# Mutating a nanobody against a Paenibacillus pentapeptide repeat protein

The target, a pentapeptide repeat family protein from Paenibacillus: MVGSDFAGASMDGITIVGGDWSYTNLRHVNLSKQELKGIRLMETDLSESNLQKANLREADLSGVRLTRATLKGADLRGAKMDRVDYKSFDLTGVRIDLEQAVNVARAYGAKVD

The starting nanobody, numbered sequentially rather than by an antibody scheme: EVQLVESGGGTVQPGGSLRLSCEVSGTTLRITAMGWDRQAPGKQRELVATITVSDSLIYADSVKGRFAISRDKDKNTVYLEMNNLKPEDTAVYYCDVNLLIPTTREVIKSWGQGTQVTVSS

Predicted starting complex, target first:
């Protein structure tokens, strides 16, 4: 059963070198408390990852998958979030900016004028 | 079908070194990253190291400073230099590749059959 580990995010932390992680499968990784300001994560799979308290300000998260990722305490202000499914993860305790808040409302069917 | 062929595993004493290599072939999908995962008995599979096509690197904190990942840009080949090996590094090491599925835009991970690394006194 290769690749079927759904026991949650790994507890082992990781060290990232370089700021371009677009198109990467990072399912289940532990990025909690990481300083990731401005990192490029375009189209990256972060499903079931731990991003608690991570600094993702101004990151490029366009198209990122966050299904069942843990983001409590993370800071998303200024991040590009085009094509992110806001309904795929729990927003409780996540810091967002006003543009993102509008897009959350739209994801739940609100018309914002 | 994507094929991943690992080599370089074996048994070494603590403090020893091994070099793993893996060649990826048999796919027309865009390869976006290559790397190594490992699984020790009774433990979850964990990421060890990943290198992207832009040469960005990830290392598990447990191997930082001891392991070095690299790739051959002209081939789809990834290497893992493992130095100062410890008994806790004993595991099956799997080569992995990240593949972009253009129709769904998903990035999937495929693994090789694995190679055993054993560190024992």
């Amino acid at each position: 059963m290769v690749g079927s580990d759904f026991a949650g995010a790994s507890m082992d932390g990781i060290t990232i070198v370089g700021g371009d992680w677009s198109y990467t499968n990072l399912r289940h990784v532990n990025l909690s408390k990481q300083e990731l300001k401005g990192i490029r994560l375009m189209e990256t799979d972060l499903s079931e990852s731990n991003l608690q308290k991570a600094n993702l300000r101004e990151a490029d998260l366009s198209g990122v998958r966050l299904t069942r990722a843990t983001l409590k305490g993370a800071d998303l202000r200024g991040a590009k979030m085009d094509r992110v499914d806001y309904k795929s993860f729990d927003l409780t305790g996540v810091r967002i900016d006003l543009e993102q808040a509008v897009n959350v409302a739209r994801a739940y069917g609100a018309k914002v004028d | 079908e994507v094929q991943l062929v690992e080599s370089g595993g074996g048994t070494v004493q603590p403090g020893g070194s091994l070099r793993l290599s893996c060649e990826v072939s048999g796919t027309t999908l865009r390869i976006t990253a290559m790397g190594w995962d490992r699984q020790a008995p009774g433990k979850q599979r964990e990421l060890v190291a990943t290198i992207t096509v832009s040469d960005s690197l990830i290392y598990a904190d447990s191997v930082k400073g001891r392991f070095a990942i690299s790739r051959d840009k002209d081939k789809n080949t990834v290497y893992l230099e493992m130095n100062n090996l410890k008994p806790e590094d004993t595991a099956v090491y799997y080569c992995d590749v990240n593949l972009l599925i253009p129709t769904t835009r998903e990035v999937i991970k495929s693994w090789g059959q694995g190679t055993q690394v054993t560190v024992s006194s």

All structures and binding outcomes here come from computation rather than experimental measurement.

## 1. I58M and K109R

Owing to I58M and K109R, the predicted complex strengthens, and this variant becomes the working design. In CDR2, M58 lies against target I14, I16 and W21, as isoleucine did, keeping a hydrophobic side chain on a hydrophobic patch. In CDR3, lysine only touched target N25, whereas the longer arginine hydrogen-bonds to its side chain and backbone and also reaches target F6. These additions could explain the gain, but neither mutation is tested alone.

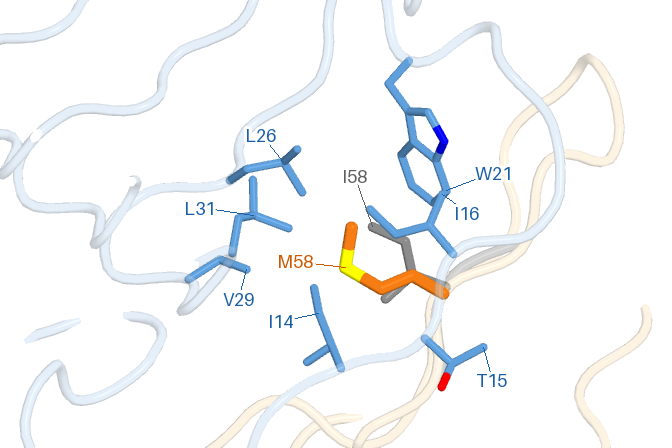
I58M near target I14, I16 and W21, with the old side chain gray, the new one orange and target residues blue. In every panel, a dashed line is a polar contact in that particular model; some don't hold up in repeat predictions, and the text doesn't count them.

## 2. S54P, S56G, N98Q and V107I

Variant S54P/S56G/N98Q/V107I, modelled against the target, gains affinity and becomes the working design. Both CDR2 serines give up hydrogen bonds to the backbone of target D20, but binder D55 now bonds there, and binder L57 adds backbone pairing with target G18. Proline and glycine may favor this rearranged turn.

In CDR3, Q98 keeps its bond to the backbone of target N25 and adds packing, while I107 retains valine's contacts with target Y23, T24 and N25. Binder D61 and K64 lose some contact with target T15. The credit belongs to the combination.

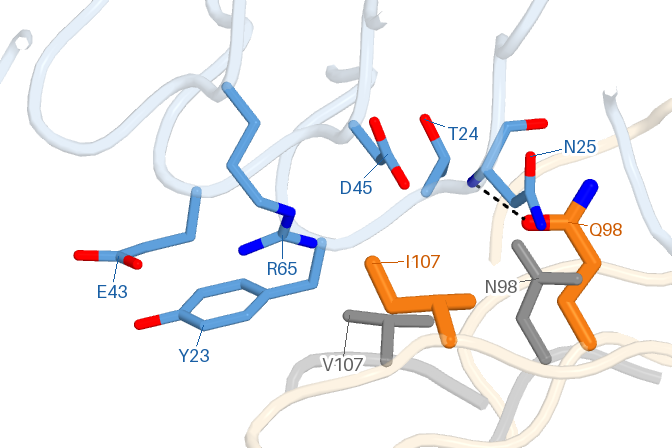
V107I and N98Q beside target Y23, T24 and N25.

## 3. R30K, T50H, Y59Q and L100P

When R30K, T50H, Y59Q and L100P enter the working design, predicted binding holds steady, and the mutations are not kept. Binder positions 30 and 100 only grazed target Y23, so they have little to lose. H50 makes less contact with target W21 than threonine did. Q59 preserves tyrosine's packing on target V17 and its backbone bond with target T15, suggesting that the aromatic ring is dispensable.

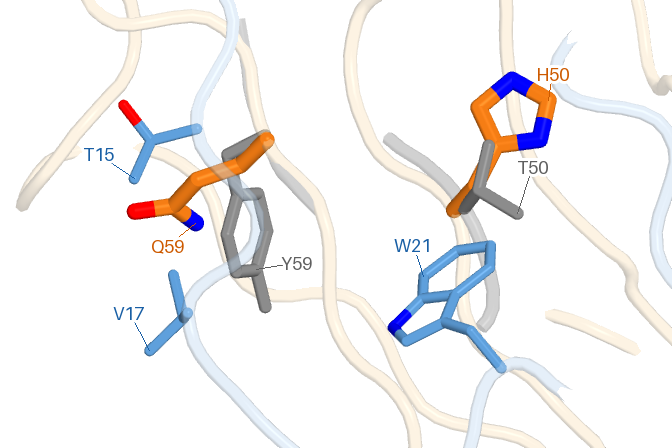
Y59Q and T50H with target T15, V17 and W21.

## 4. R30K, P54L, D55P and L57Y

With R30K, P54L, D55P and L57Y, the modelled complex weakens, so the working design stands. K30 loses a marginal contact, L54 touches target S22 as well as D20, and Y57 keeps the backbone pairing with target V17 and G18. P55 bonds to target D20 through its backbone but lacks aspartate's packing on target G19. Proline may constrain the turn unfavorably, although the contacts do not clearly explain the loss.

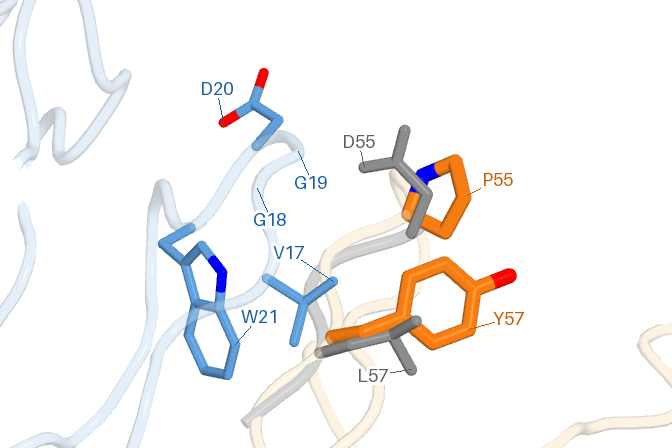
L57Y and D55P along target V17 to W21.

## 5. D55L and G56T

The D55L/G56T variant shows a large loss in predicted affinity and is discarded. Leucine abandons aspartate's contacts with target G19 and D20. Threonine engages target D20 and W21 more than glycine did, and new framework contacts form at target A9 and S10. However, binder L57 and Y59 lose their backbone bonds to target T15, V17 and G18. Extra bulk in the turn probably disrupts this strand pairing.

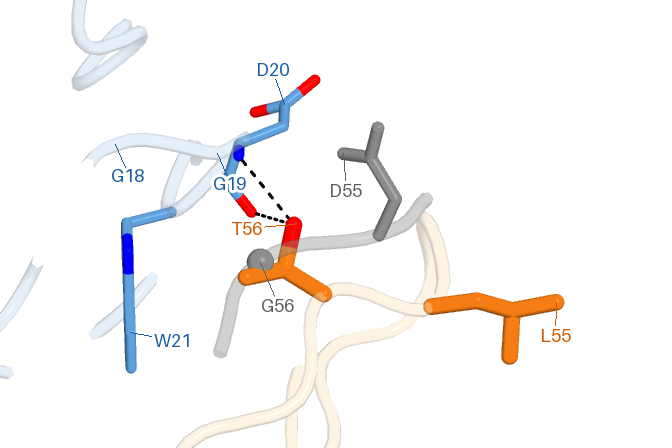
G56T and D55L facing target G18 to W21.

## 6. T32V and G56K

Once T32V and G56K are introduced, predicted binding declines sharply, and neither is kept. No reliable binding arrangement emerges, so explanations rest on the old contacts. In CDR1, T32 hydrogen-bonded to the backbone of target Y23, and valine has a similar shape but no hydroxyl. Lysine may also crowd the place where glycine skimmed target G18 to W21.

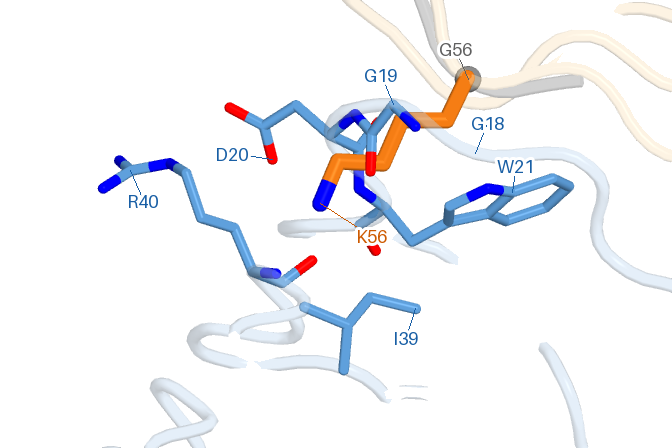
G56K, laid onto the working design's pose, near target G18 to W21.

## 7. D55H, G56N, I107Y and R109F

Owing to D55H, G56N, I107Y and R109F, the predicted complex weakens greatly, and the working design is retained. The model cannot place this variant with confidence. The CDR2 turn grows bulkier, while aromatic rings replace I107, which lay along target Y23 to N25, and R109, whose steady contact in the working design is now just target F6. Crowding in either loop is plausible.

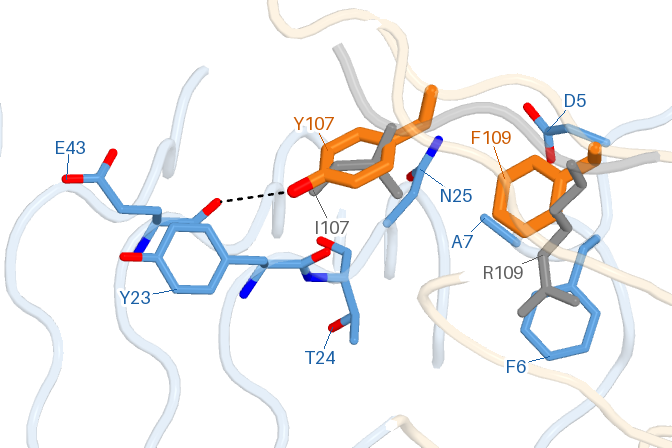
I107Y and R109F near target F6, Y23, T24 and N25.

## 8. T32L, P54E, G56P and R109T

Variant T32L/P54E/G56P/R109T loses much of its computed affinity and is set aside. Its position on the target is uncertain, and each mutation carries a possible cost. Leucine lacks the hydroxyl that suited target Y23, glutamate brings negative charge beside target D20, proline restricts a formerly flexible backbone position, and threonine may be too short to reach target F6.

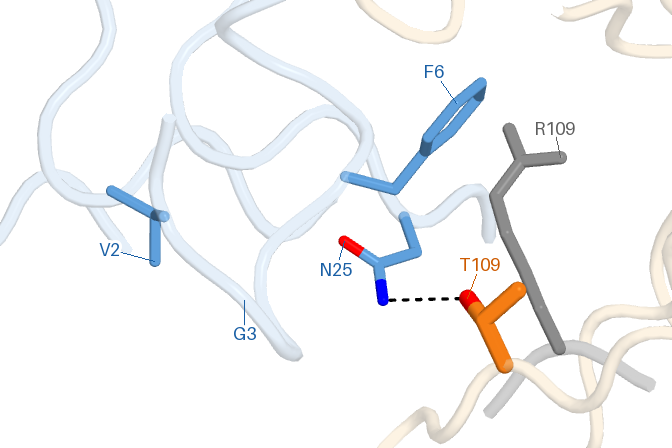
R109T with target F6 and N25.

## 9. D55G and G56S

When D55G and G56S are introduced, modelled binding stays about level, and the working design is unchanged. Glycine loses aspartate's contacts, but serine packs against target G18 and W21 and hydrogen-bonds to the backbone of target G19 and D20. Binder L57 loses its bond to target G18, while binder D61 and K64 regain contacts with target T15. A small polar residue at either 55 or 56, with glycine beside it, seems sufficient.

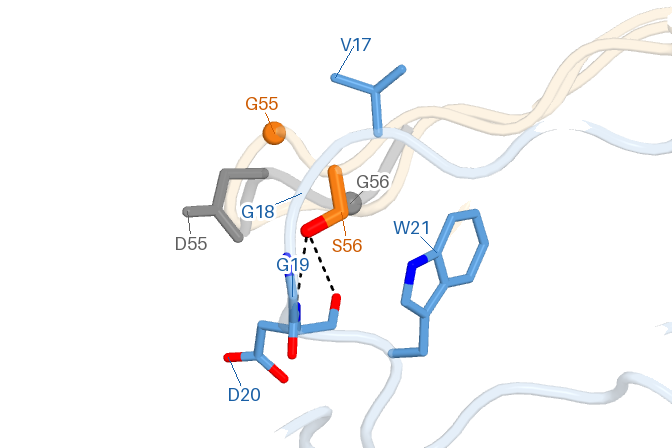
G56S and D55G beside target G18 to W21.

## 10. T50M, D55Q, I107E and R109L

With T50M, D55Q, I107E and R109L, the predicted complex becomes far weaker, and the variant is dropped. No dependable structure is available to apportion the loss. Longer side chains replace those touching target W21 and D20, and leucine shortens the reach toward target F6. Glutamate puts a charge where isoleucine packed against target Y23 to N25, which may be costly to bury.

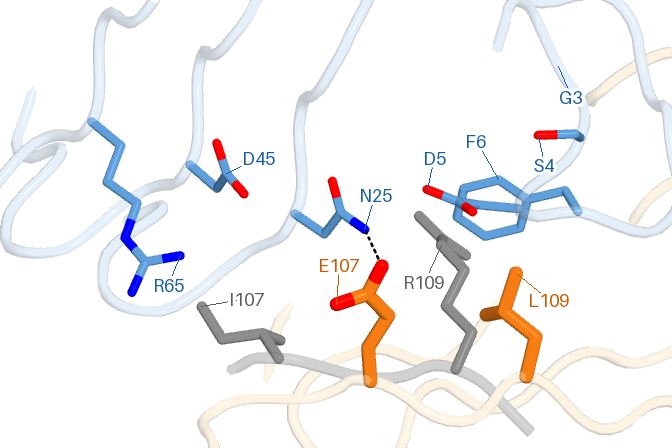
I107E and R109L near target F6, N25, D45 and R65.

## 11. T32P, D55H, L57I and R105Y

The T32P/D55H/L57I/R105Y variant shows a steep fall in expected affinity and is not adopted. I57 preserves the backbone pairing and adds packing on target V17. However, P32 loses the hydrogen bond to target Y23, H55 only brushes target G18 to D20, and neutral Y105 cannot replace arginine's salt bridge with target E43. Together, these polar losses probably outweigh the added packing.

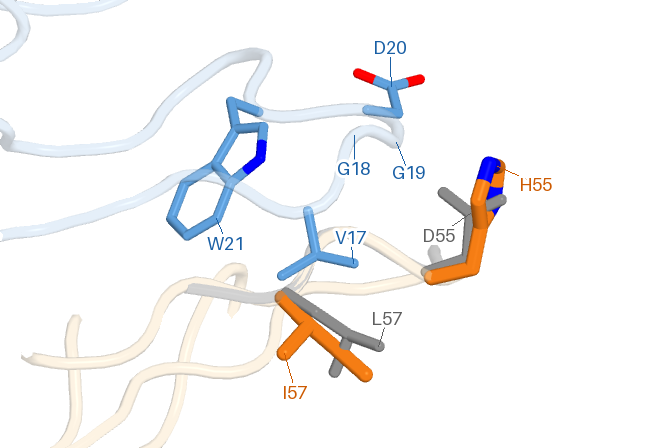
L57I and D55H along target V17 to W21.

## 12. P54I and R105Y

When P54I and R105Y enter the working design, predicted binding drops sharply, so neither is carried forward. Y105 again forfeits the salt bridge with target E43 and merely grazes target R65. I54 touches target D20 as proline did, but neighboring binder D55 loses its hold on target G19 and D20. Both the lost charge pair and an altered turn may contribute.

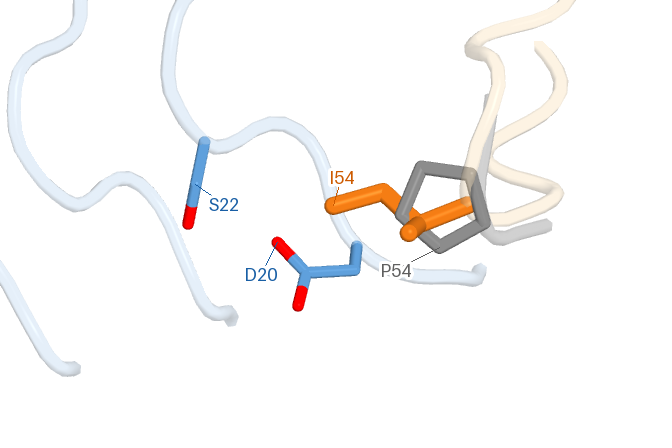
P54I beside target D20 and S22.

## 13. R30H, L57I, Q98P and I107N

Owing to R30H, L57I, Q98P and I107N, the modelled complex weakens greatly, and the working design stays. H30 makes no lasting contact, and I57 pairs with target V17 but no longer G18. P98 and N107 each hydrogen-bond to target N25, yet the packing supplied by glutamine and isoleucine disappears. The nanobody shifts, separating its T32 from target Y23. New backbone bonds elsewhere apparently fail to compensate.

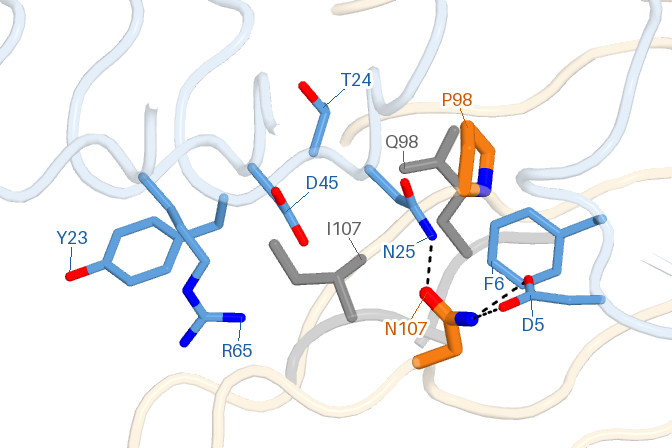
I107N and Q98P near target Y23, T24 and N25.

## 14. T52L and R109V

Variant T52L/R109V suffers a large loss in predicted affinity and is discarded. The model finds no convincing way to seat it. Binder T52 hydrogen-bonded to the backbone of target D20 while fitting against target W21 and T24, a site that may not accept the larger, nonpolar leucine. Valine may also fall short of target F6.

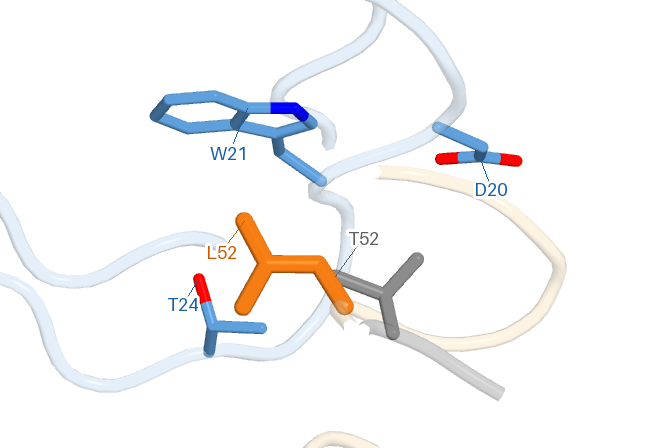
T52L with target D20, W21 and T24.

## 15. M58T and R109L

With M58T and R109L in the working design, computed binding declines steeply, and both are dropped. The bound arrangement is again unresolved. Shorter and more polar than methionine, threonine probably covers target I14, I16 and W21 poorly. Leucine lacks the length and flat guanidinium group with which arginine could lie against the ring of target F6.

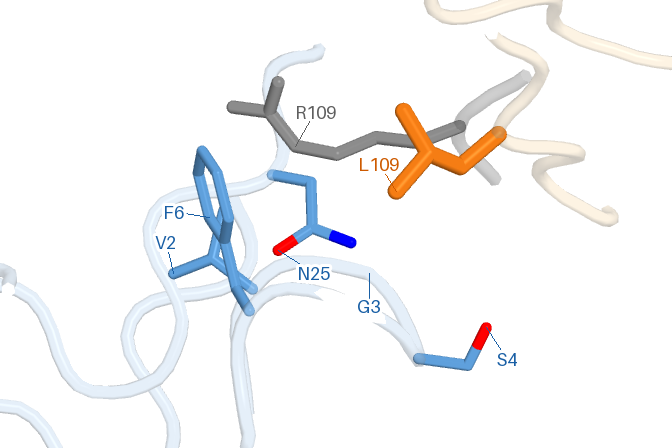
R109L, laid onto the working design's pose, near target F6 and N25.

## 16. R105L and R109S

After R105L and R109S, the predicted complex weakens, and the working design is retained. Leucine only skims target E43, where arginine formed a salt bridge. Serine leaves target F6 and grazes target M1. The framework gains contacts at target A7, A9 and S10, but these seem insufficient to replace the two arginines.

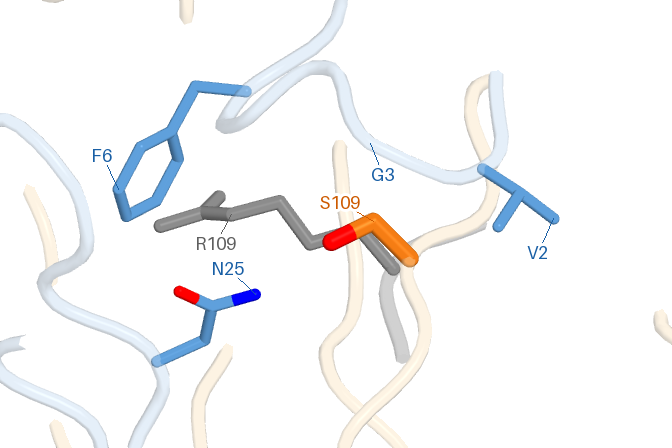
R109S near target V2, G3, F6 and N25.

## 17. A33G, T52R, L57G and Y59V

The A33G/T52R/L57G/Y59V variant shows a large loss in modelled affinity and is not kept. Its placement is unreliable. Binder A33 had little contact with target T24, but arginine may overfill threonine's site beside target W21. Binder positions 57 and 59 paired with the target through their backbones, and glycine could loosen that strand.

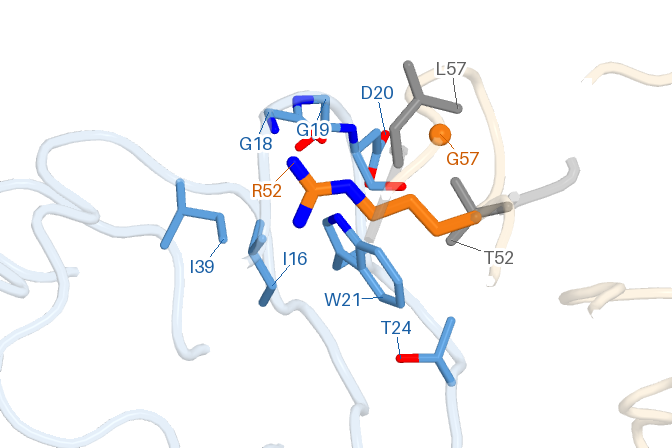
T52R and L57G, laid onto the working design's pose, near target G18 to W21 and T24.

## What the predictions favor

The best design comes from trial 2 and carries S54P, S56G, I58M, N98Q, V107I and K109R. It has a confidently modelled interface and is predicted to bind far better than the start.

Final sequence: EVQLVESGGGTVQPGGSLRLSCEVSGTTLRITAMGWDRQAPGKQRELVATITVPDGLMYADSVKGRFAISRDKDKNTVYLEMNNLKPEDTAVYYCDVQLLIPTTREIIRSWGQGTQVTVSS

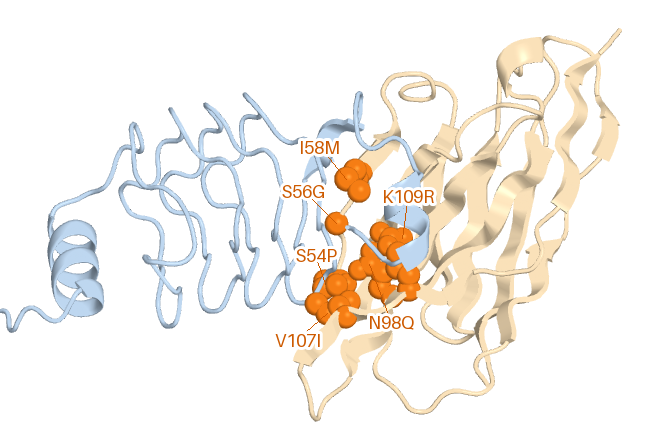
The final complex, with the target pale blue, the binder pale orange and side chains that differ from the start as orange spheres.

Because mutations were always combined, preferences at single positions remain inferences. The predictions favor a CDR2 strand whose positions 57 and 59 pair backbones with target T15, V17 and G18, with hydrophobic M58 covering target I14, I16 and W21. The preceding turn does best with P54 and a compact pair at 55 and 56, either aspartate then glycine or glycine then serine, bonding to the backbone of target D20. Small, hydroxyl-bearing T32 and T52 suit the backbone at target Y23 and D20, respectively.

In CDR3, the models favor polar Q98 at target N25, aliphatic I107 along target Y23 to N25, positive R105 opposite target E43 and long R109 against target F6. Framework residues Q44, R45, L47, D61 and W111, never mutated here, extend the interface across the target's N-terminal region.

Binder positions 30, 50, 59 and 100 tolerate some change. The predictions argue against bulk at 52, 55 or 56, removing the hydroxyl at 32, polar replacements at 58 or 107, and uncharged residues at 105 or 109.